# An antibody Fv against a helical face of myohemerythrin-1

A lone tyrosine stands out among the charged and small side chains that make up most of this helical site on myohemerythrin-1, from Phascolopsis gouldii. The binder is an antibody Fv. All structures and outcomes here are model predictions, so experiments might show different effects on binding.

Target sequence: PFDIPEPYVWDESFRVFYDNLDDEHKGLFKGVFNCAADMSSAGNLKHLIDVTTTHFRNEEAMMDAAKYENVVPHKQMHKDFLAKLGGLKAPLDQGTIDYAKDWLVQHIKTTDFKYKGKL

Starting design: VH: QVQLVQSGAEVKKPGASVKVSCKGSGYYFDLFLIHWVRQAPGQRLEWIGEIDPYDGDTYYNQKFKGRVTLTVDISASTAYMELSSLRSEDTAVYYCARYGVGLYSGPYLDVWGQGTLVTVSS VL: DVVMTQSPLSLPVTPGEPASISCRSSQSLLDSDGNNYLNWYLQKPGQSPQLLIYGASNRASGVPDRFSGSGSGTDFTLKISRVEAEDVGVYYCMQSLQLPYTFGQGTKVEIK

The two are predicted to dock like this:
Amino acid sequence: PFDIPEPYVWDESFRVFYDNLDDEHKGLFKGVFNCAADMSSAGNLKHLIDVTTTHFRNEEAMMDAAKYENVVPHKQMHKDFLAKLGGLKAPLDQGTIDYAKDWLVQHIKTTDFKYKGKL
Amino acid sequence: QVQLVQSGAEVKKPGASVKVSCKGSGYYFDLFLIHWVRQAPGQRLEWIGEIDPYDGDTYYNQKFKGRVTLTVDISASTAYMELSSLRSEDTAVYYCARYGVGLYSGPYLDVWGQGTLVTVSS
Amino acid sequence: DVVMTQSPLSLPVTPGEPASISCRSSQSLLDSDGNNYLNWYLQKPGQSPQLLIYGASNRASGVPDRFSGSGSGTDFTLKISRVEAEDVGVYYCMQSLQLPYTFGQGTKVEIK
Repeated sequence: PFDIPEPYVWDESFRVFYDNLDDEHKGLFKGVFNCAADMSSAGNLKHLIDVTTTHFRNEEAMMDAAKYENVVPHKQMHKDFLAKLGGLKAPLDQGTIDYAKDWLVQHIKTTDFKYKGKL
Repeated sequence: QVQLVQSGAEVKKPGASVKVSCKGSGYYFDLFLIHWVRQAPGQRLEWIGEIDPYDGDTYYNQKFKGRVTLTVDISASTAYMELSSLRSEDTAVYYCARYGVGLYSGPYLDVWGQGTLVTVSS
Repeated sequence: DVVMTQSPLSLPVTPGEPASISCRSSQSLLDSDGNNYLNWYLQKPGQSPQLLIYGASNRASGVPDRFSGSGSGTDFTLKISRVEAEDVGVYYCMQSLQLPYTFGQGTKVEIK
């Protein structure tokens, strides 16, 4: 398991070397950070859902276009996480924030890293 | 309020087709798979298949492969199940249900439509 | 396909008394993630199924605390600590570990 950065901000250790995806990952970190900073904000939660959805769909399109061999299990991880986020309601609790922080870190460094150089 | 509302009951003859609609409201429709399940009179629930509303990806119970088609109209927040070459044993209540998953759990079907009775008789 | 077997299939109860329903699966529902992929549903007369318990032991939103789930692997139990008239209906267990999802035969709970 990879360490959770504090403050919760994207850094170079998360780079996947596709500029659009790295920029989108930065946005996900910011989205989670903002939800953590104001757990009562329904607007911050909606923004996180929107940027995560957009990012996953962009990433999946690149995987499809490249005929990436692990696309099916990767998409399933995205579907499950989106369903988890879409079921949340503000106010969020700390356990939810901790889950989201950990999920994003582990997903990028274990699952996303597998596609480096292959998209 | 999260809801799935299905189209009304249908009476069909053997060999015909039926298309059941399932309209979702009160949630992010494109984020949750829609599953289809049926229940023949006096029988247990039987899983038919699933569809991802975003890209239309489907998975079907092999029992129904070749006879069932799942589709979605994302702009109408509506999923559809079409079952062809109907037989009397297809007489059942057909349900749509929303795929759910908790933070630390496996999946479940958390919201169900009201059901659509399809009767196949000669 | 994973076979789900419930017992009893019929369960007459007196209001205020406890009830217990067993569900067994033909293979373990405990996955490497530590979760049990077992869910319980209630189908009240004339209604669609409603989720009661997910992940073997977690109550769904709005489900009274008189409902509890337990078990792991292949053996699972749903308990109702004090049956009320509104609890009548058919209870189903369902596995969600692999497709197709499969259900038990159902346990019909009735007031006697």

Antibody residues take the prefix H: (heavy) or L: (light) and are numbered sequentially along each chain; target residues have no prefix.

The starting contacts all come from the heavy chain. CDR-H3 meets that tyrosine, Tyr99, along with Asp80, Ala83, Lys84 and Thr96. CDR-H1 covers Ile49, Thr53, Leu82, Ala83 and Gly86, while CDR-H2 faces Arg57 and Lys79. Each candidate makes one substitution in the parent sequence, the best design so far, and is compared with it.

## CDR-H3 at Lys84 and CDR-H1 at Leu82

H:G102D puts a carboxylate where a CDR-H3 glycine only grazes Lys84. The candidate scores far below the parent sequence and is dropped. No reliable bound structure emerges. Although an acid beside a lysine looks complementary, the loop may depend on glycine's small size or backbone freedom.

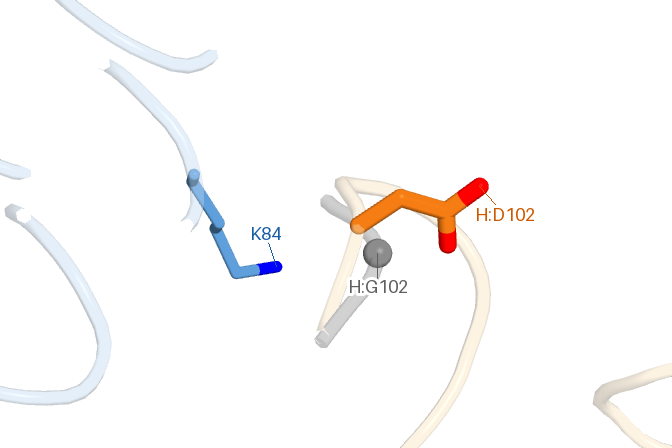
H:G102D beside Lys84, with the old residue in gray, the new side chain in orange and the target in blue. Here and below, any dashes link polar atoms that lie close in one sampled model; the text goes by what most predictions agree on, which may be fewer bonds.

H:L103Y replaces a leucine that lies against Lys84, Thr96 and Tyr99 and makes a backbone hydrogen bond to Lys84. The substitution is predicted to be tolerated, scoring about level, and the parent sequence stays. Tyrosine still rests on Lys84 and Tyr99 and hydrogen-bonds to Thr96, while the backbone bond to Lys84 passes to H:Gly102. The ring apparently supplies comparable packing.

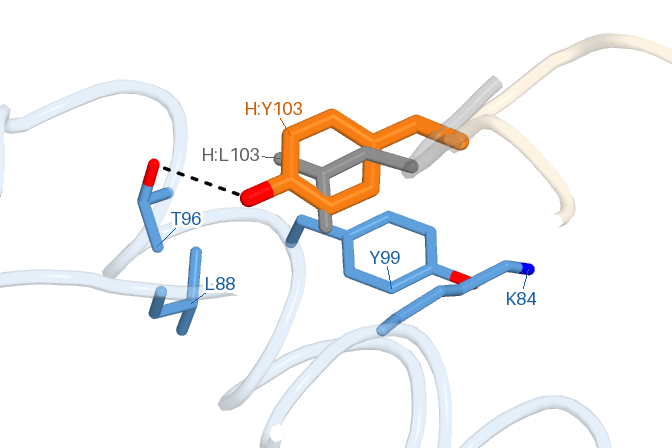
H:L103Y with target residues Lys84, Leu88, Thr96 and Tyr99.

H:L103I exchanges the same leucine, with its contacts to Lys84, Thr96 and Tyr99, for its isomer. This is predicted to weaken binding greatly, so leucine remains. The complex cannot be modelled with confidence. Isoleucine branches closer to the backbone, which may crowd the loop; hydrophobicity alone seems insufficient here.

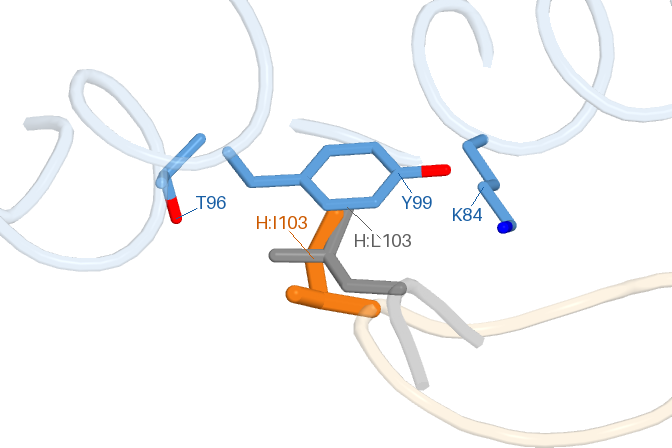
H:L103I with target residues Lys84, Thr96 and Tyr99.

In CDR-H1, H:L31M lengthens a side chain that touches Thr53 and Leu82. It scores below the parent sequence and is set aside. Methionine keeps Leu82 and reaches Ile49 and Gly86 but leaves Thr53, and H:Tyr99 loses contact with Ala83. The flexible chain may fit this patch less snugly than leucine does.

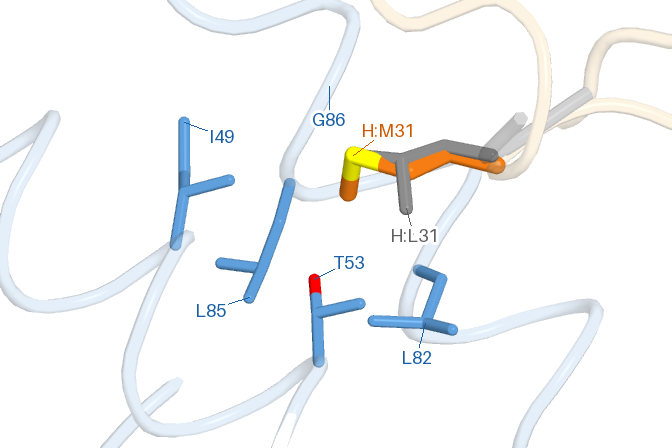
H:L31M among target residues Ile49, Thr53, Leu82, Leu85 and Gly86.

H:G102W places an indole at the glycine that brushes Lys84. The change is predicted to be severely damaging and is not kept. There is no dependable pose to inspect. With both aspartate and tryptophan faring badly, a need for space or for a glycine backbone conformation is more plausible than an effect of charge.

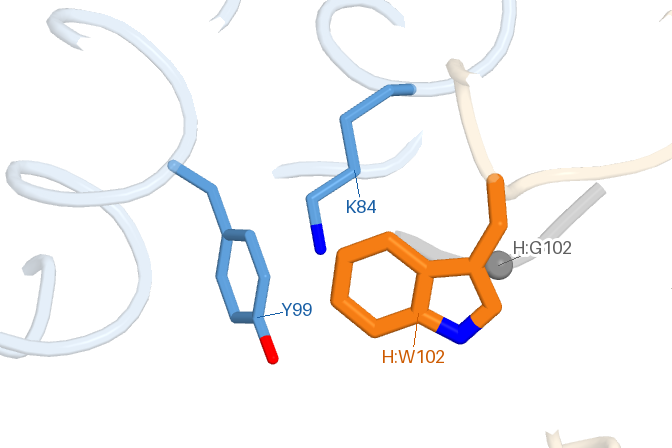
H:G102W with target residues Lys84 and Tyr99.

## Around Arg57, Lys79 and Tyr99

H:Y54R replaces a CDR-H2 tyrosine that leans on Arg57. It is predicted to strengthen binding greatly, and the candidate becomes the parent sequence. The arginine forms a salt bridge with Glu60 and lies against Leu82. Elsewhere, H:Tyr28 gains contact with Lys46 and H:Leu33 with Lys79. Charge pairing and packing together probably outweigh a new close approach between the acids H:Asp55 and Glu60.

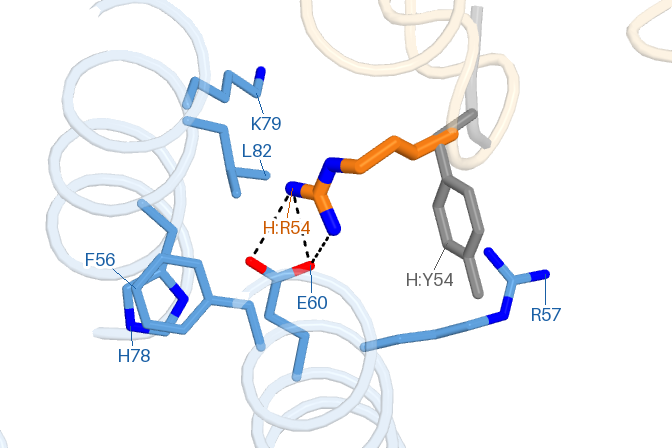
H:Y54R with target residues including Arg57, Glu60 and Leu82.

H:L103D introduces a charge where leucine rests on Lys84, Thr96 and Tyr99. The candidate scores far below its parent sequence and is discarded. Its binding geometry is uncertain, but a carboxylate is costly to remove from water and would probably replace little of leucine's packing, even with a lysine nearby.

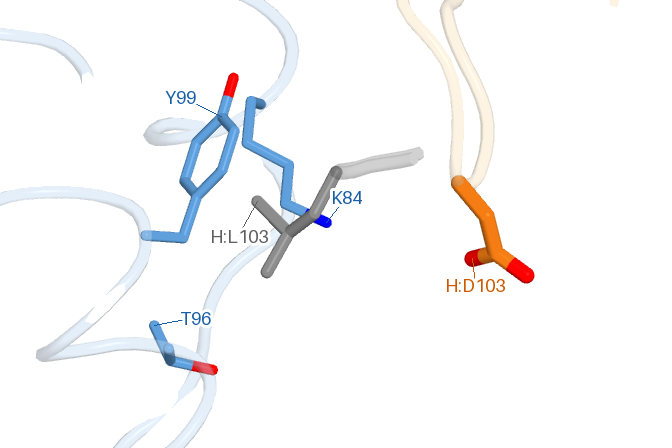
H:L103D beside target residues Lys84, Thr96 and Tyr99.

H:L33D puts an acid in place of the CDR-H1 leucine now touching Lys79. Binding is predicted to weaken, and leucine stays. Aspartate keeps the contact and adds a salt bridge to Lys79, but H:Tyr28 loses Lys46 and H:Val101 loses Asp80. The ion pair may not repay the cost of desolvation and the lost packing.

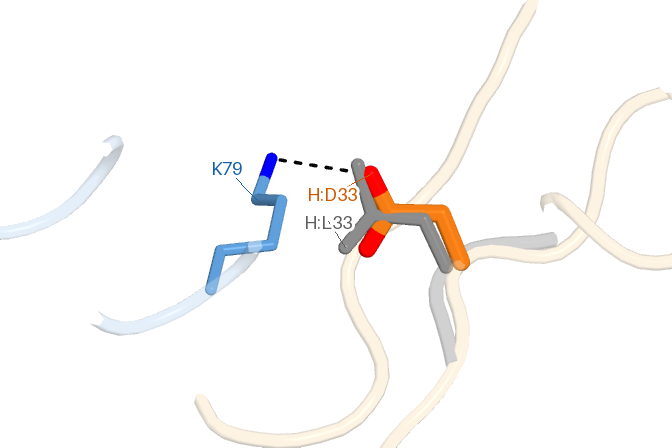
H:L33D beside target residue Lys79.

H:L103S trims the leucine spanning Lys84, Thr96 and Tyr99 to a small polar side chain. This is predicted to be highly damaging and is not carried forward. No trustworthy complex results. Serine probably lacks the reach and nonpolar surface that leucine and tyrosine both offer.

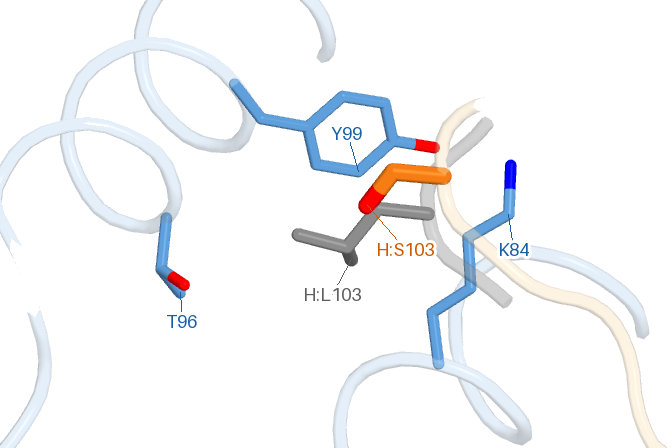
H:L103S with target residues Lys84, Thr96 and Tyr99.

H:R54D reverses the charge of the residue that pairs with Glu60 and touches Leu82. It scores far below the parent sequence, which keeps its arginine. The antibody cannot be placed confidently on the target. Aspartate would be expected to repel Glu60 and fall short of Leu82, while adding another acid next to H:Asp55.

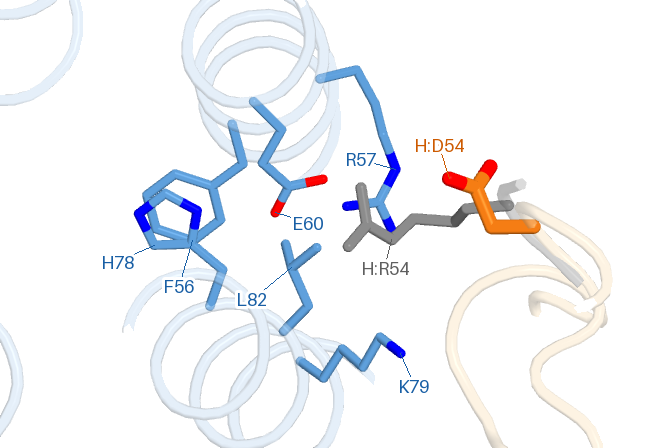
H:R54D with target residues including Arg57, Glu60 and Leu82.

## The helix from Lys79 to Gly87

H:F32Y adds a hydroxyl to the CDR-H1 ring lying over Ala83 and Gly86. The substitution is predicted to weaken binding sharply and is dropped. Tyrosine keeps those contacts and hydrogen-bonds to the backbone of Gly86 and Gly87. Other contacts shift both ways: H:Leu31 and H:Leu103 gain packing, but H:Tyr28 leaves Lys46 and Ile49, H:Leu103 loses its backbone bond to Lys84, and H:Asp55 nears Asp64. Making room for the hydroxyl may displace the wider interface.

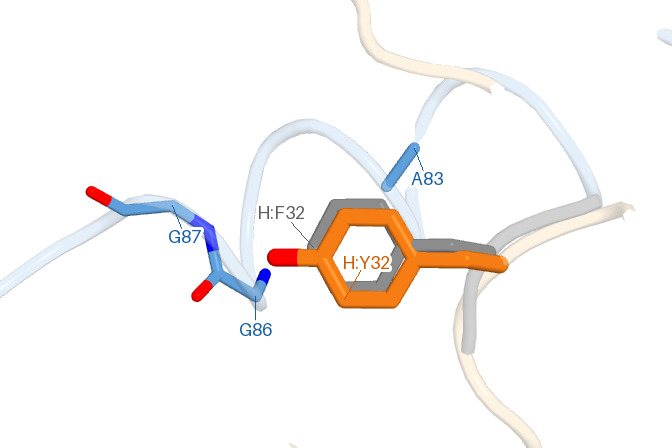
H:F32Y with target residues Ala83, Gly86 and Gly87.

H:D52L removes the charge from a CDR-H2 residue that sits against Lys79. This candidate scores below the parent sequence and is not kept. Leucine still touches Lys79, but H:Leu33 no longer does, H:Asp55 loses a salt bridge to Lys75, and H:Arg54 approaches the like-charged Arg57. An aliphatic side chain may be a poorer partner for the lysine's charged tip.

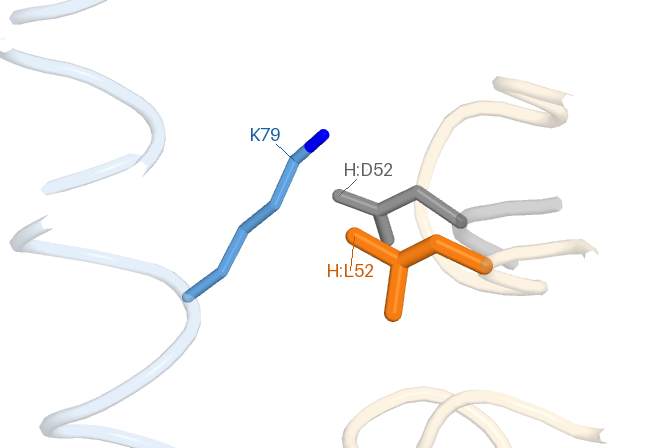
H:D52L beside target residue Lys79.

H:V101I enlarges by one carbon a CDR-H3 valine that contacts Asp80 and Lys84. It is predicted to be advantageous and joins H:Y54R in the parent sequence. Isoleucine holds both contacts and also reaches Ala83, although H:Tyr28 leaves Lys46. The extra carbon probably fills a small gap while preserving valine's branching near the backbone.

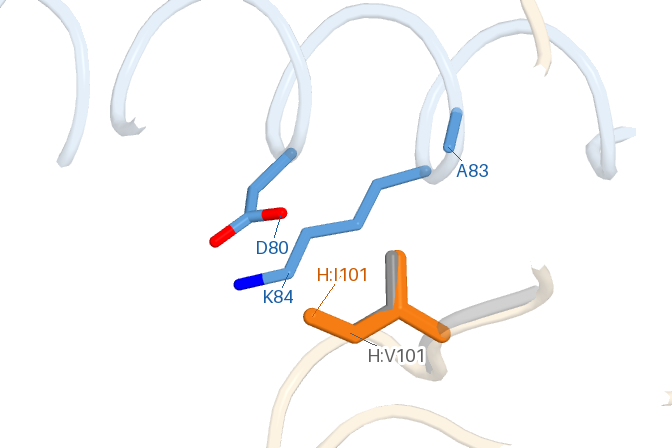
H:V101I with target residues Asp80, Ala83 and Lys84.

## CDR-H2 and the neighbouring CDR-H1

H:R54F sets an aromatic ring where arginine engages Glu60 and Leu82. The candidate scores far below the parent sequence, so arginine is retained. Phenylalanine leans on Arg57, as the original tyrosine did, and gives up both of arginine's partners. A new salt bridge from H:Asp30 to Arg57 does not compensate. This supports the inference that the position needs positive charge and reach.

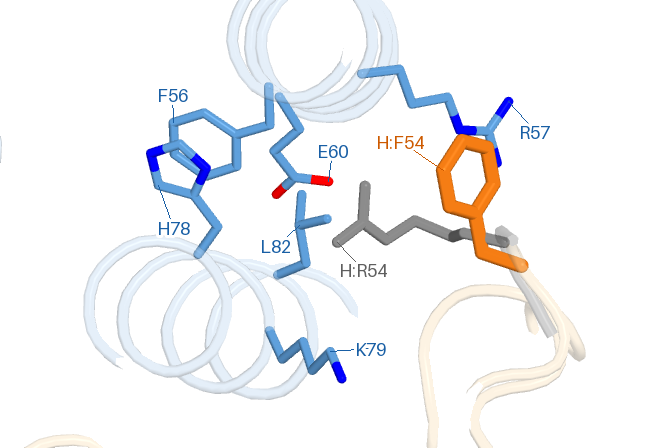
H:R54F with target residues including Arg57, Glu60 and Leu82.

H:F32N swaps the ring covering Ala83 and Gly86 for a small amide. It is predicted to be very damaging, and phenylalanine stays. Asparagine makes only glancing contact with either residue, and H:Asp52 loses its packing and salt bridge with Lys79. Taken with the tyrosine result, this suggests that the patch prefers a broad, wholly nonpolar ring.

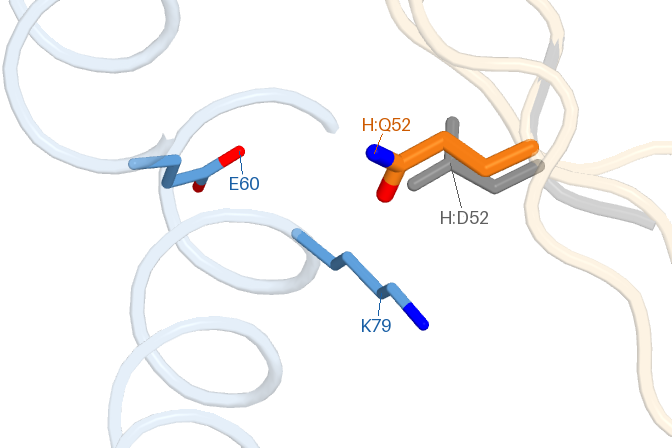
H:F32N beside target residues Ala83, Gly86 and Gly87.

H:D52Q substitutes a neutral amide for the aspartate, which in this parent sequence both touches Lys79 and forms a salt bridge with it. Binding is predicted to weaken, and the candidate is set aside. Glutamine keeps only the packing, and H:Asp55 loses its bridge to Lys75. The lost charge pairs plausibly cost more than a new one between H:Asp30 and Arg57 returns.

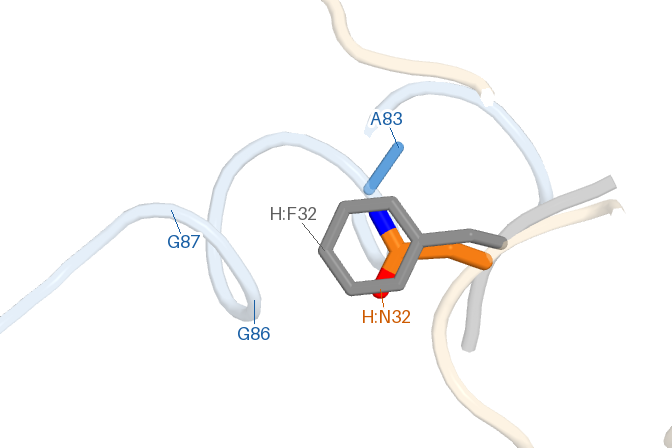
H:D52Q with target residues Glu60 and Lys79.

H:D52Y replaces that same partner of Lys79 with an aromatic residue. The candidate scores slightly above the parent sequence and takes its place. Tyrosine lies against Lys79 without a salt bridge. H:Tyr28 gains Gly86, H:Arg54 nears Arg57, and H:Asp55 loses Lys75. These shifts also occur with leucine, so the contacts do not explain the difference. A ring may simply offer the lysine a better surface than leucine or glutamine does.

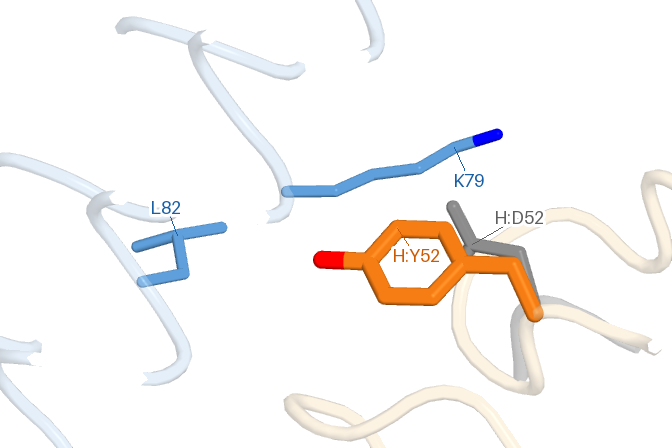
H:D52Y with target residues Lys79 and Leu82.

H:L33A shortens a leucine that now only skims Gln76 and Lys79. The change is predicted to be damaging and is not adopted. Alanine has no consistent contact with the target, and H:Tyr28 leaves Gly86. New polar contacts, including H:Tyr52 to Gln76 and H:Asp55 to Lys79, do not make up the difference. Since aspartate also fares worse here, leucine's nonpolar bulk may support the surrounding loops.

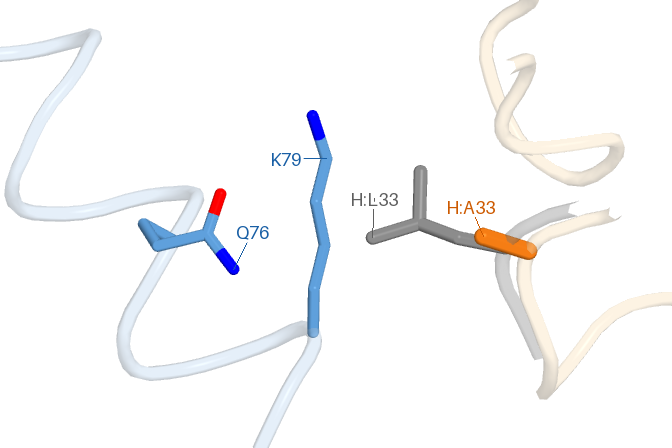
H:L33A with target residues Gln76 and Lys79.

## The whole interface

The best design carries H:D52Y/H:Y54R/H:V101I. It scores far above the starting design, and its interface is modelled with confidence.

Final design: VH: QVQLVQSGAEVKKPGASVKVSCKGSGYYFDLFLIHWVRQAPGQRLEWIGEIYPRDGDTYYNQKFKGRVTLTVDISASTAYMELSSLRSEDTAVYYCARYGIGLYSGPYLDVWGQGTLVTVSS VL: DVVMTQSPLSLPVTPGEPASISCRSSQSLLDSDGNNYLNWYLQKPGQSPQLLIYGASNRASGVPDRFSGSGSGTDFTLKISRVEAEDVGVYYCMQSLQLPYTFGQGTKVEIK

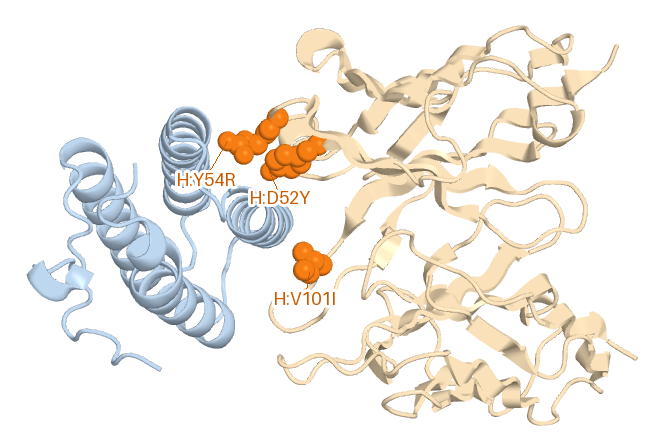
The final complex, with the target in pale blue, the binder in pale orange and the side chains that differ from the start as orange spheres.

The predictions favor a long, positively charged side chain at H:54, the source of the largest gain. In the final complex, H:Arg54 pairs with Glu60, lies against Leu82 and hydrogen-bonds to the backbone of Thr53, despite the like charge of nearby Arg57. Beside it, H:Tyr52 rests on Lys79, which forms a salt bridge with H:Asp57. Tyrosine is only slightly preferred to aspartate at H:52, and leucine and glutamine are disfavored.

Across the rest of the site, they favor closely fitted, mostly nonpolar side chains. H:Tyr28, H:Leu31 and H:Phe32 cover Ile49, Leu82, Ala83 and Gly86, and H:Leu33 is worth keeping despite little direct contact. In CDR-H3, isoleucine is preferred to valine at H:101, against Asp80 and Lys84. Glycine suits H:102, and leucine or tyrosine suits H:103, between Lys84 and Tyr99. H:Tyr99 hydrogen-bonds to Asp80 and H:Tyr104 touches the target's Tyr99, though these positions, like H:28, are untested.

The predictions argue against acidic or aromatic residues at H:54, added side chains at H:102, small polar or beta-branched residues at H:103, and polar groups at H:32. They also caution against judging a substitution by a new salt bridge or hydrogen bond alone, since at H:33 and H:32 such bonds come with lost contacts elsewhere and weaker predicted binding.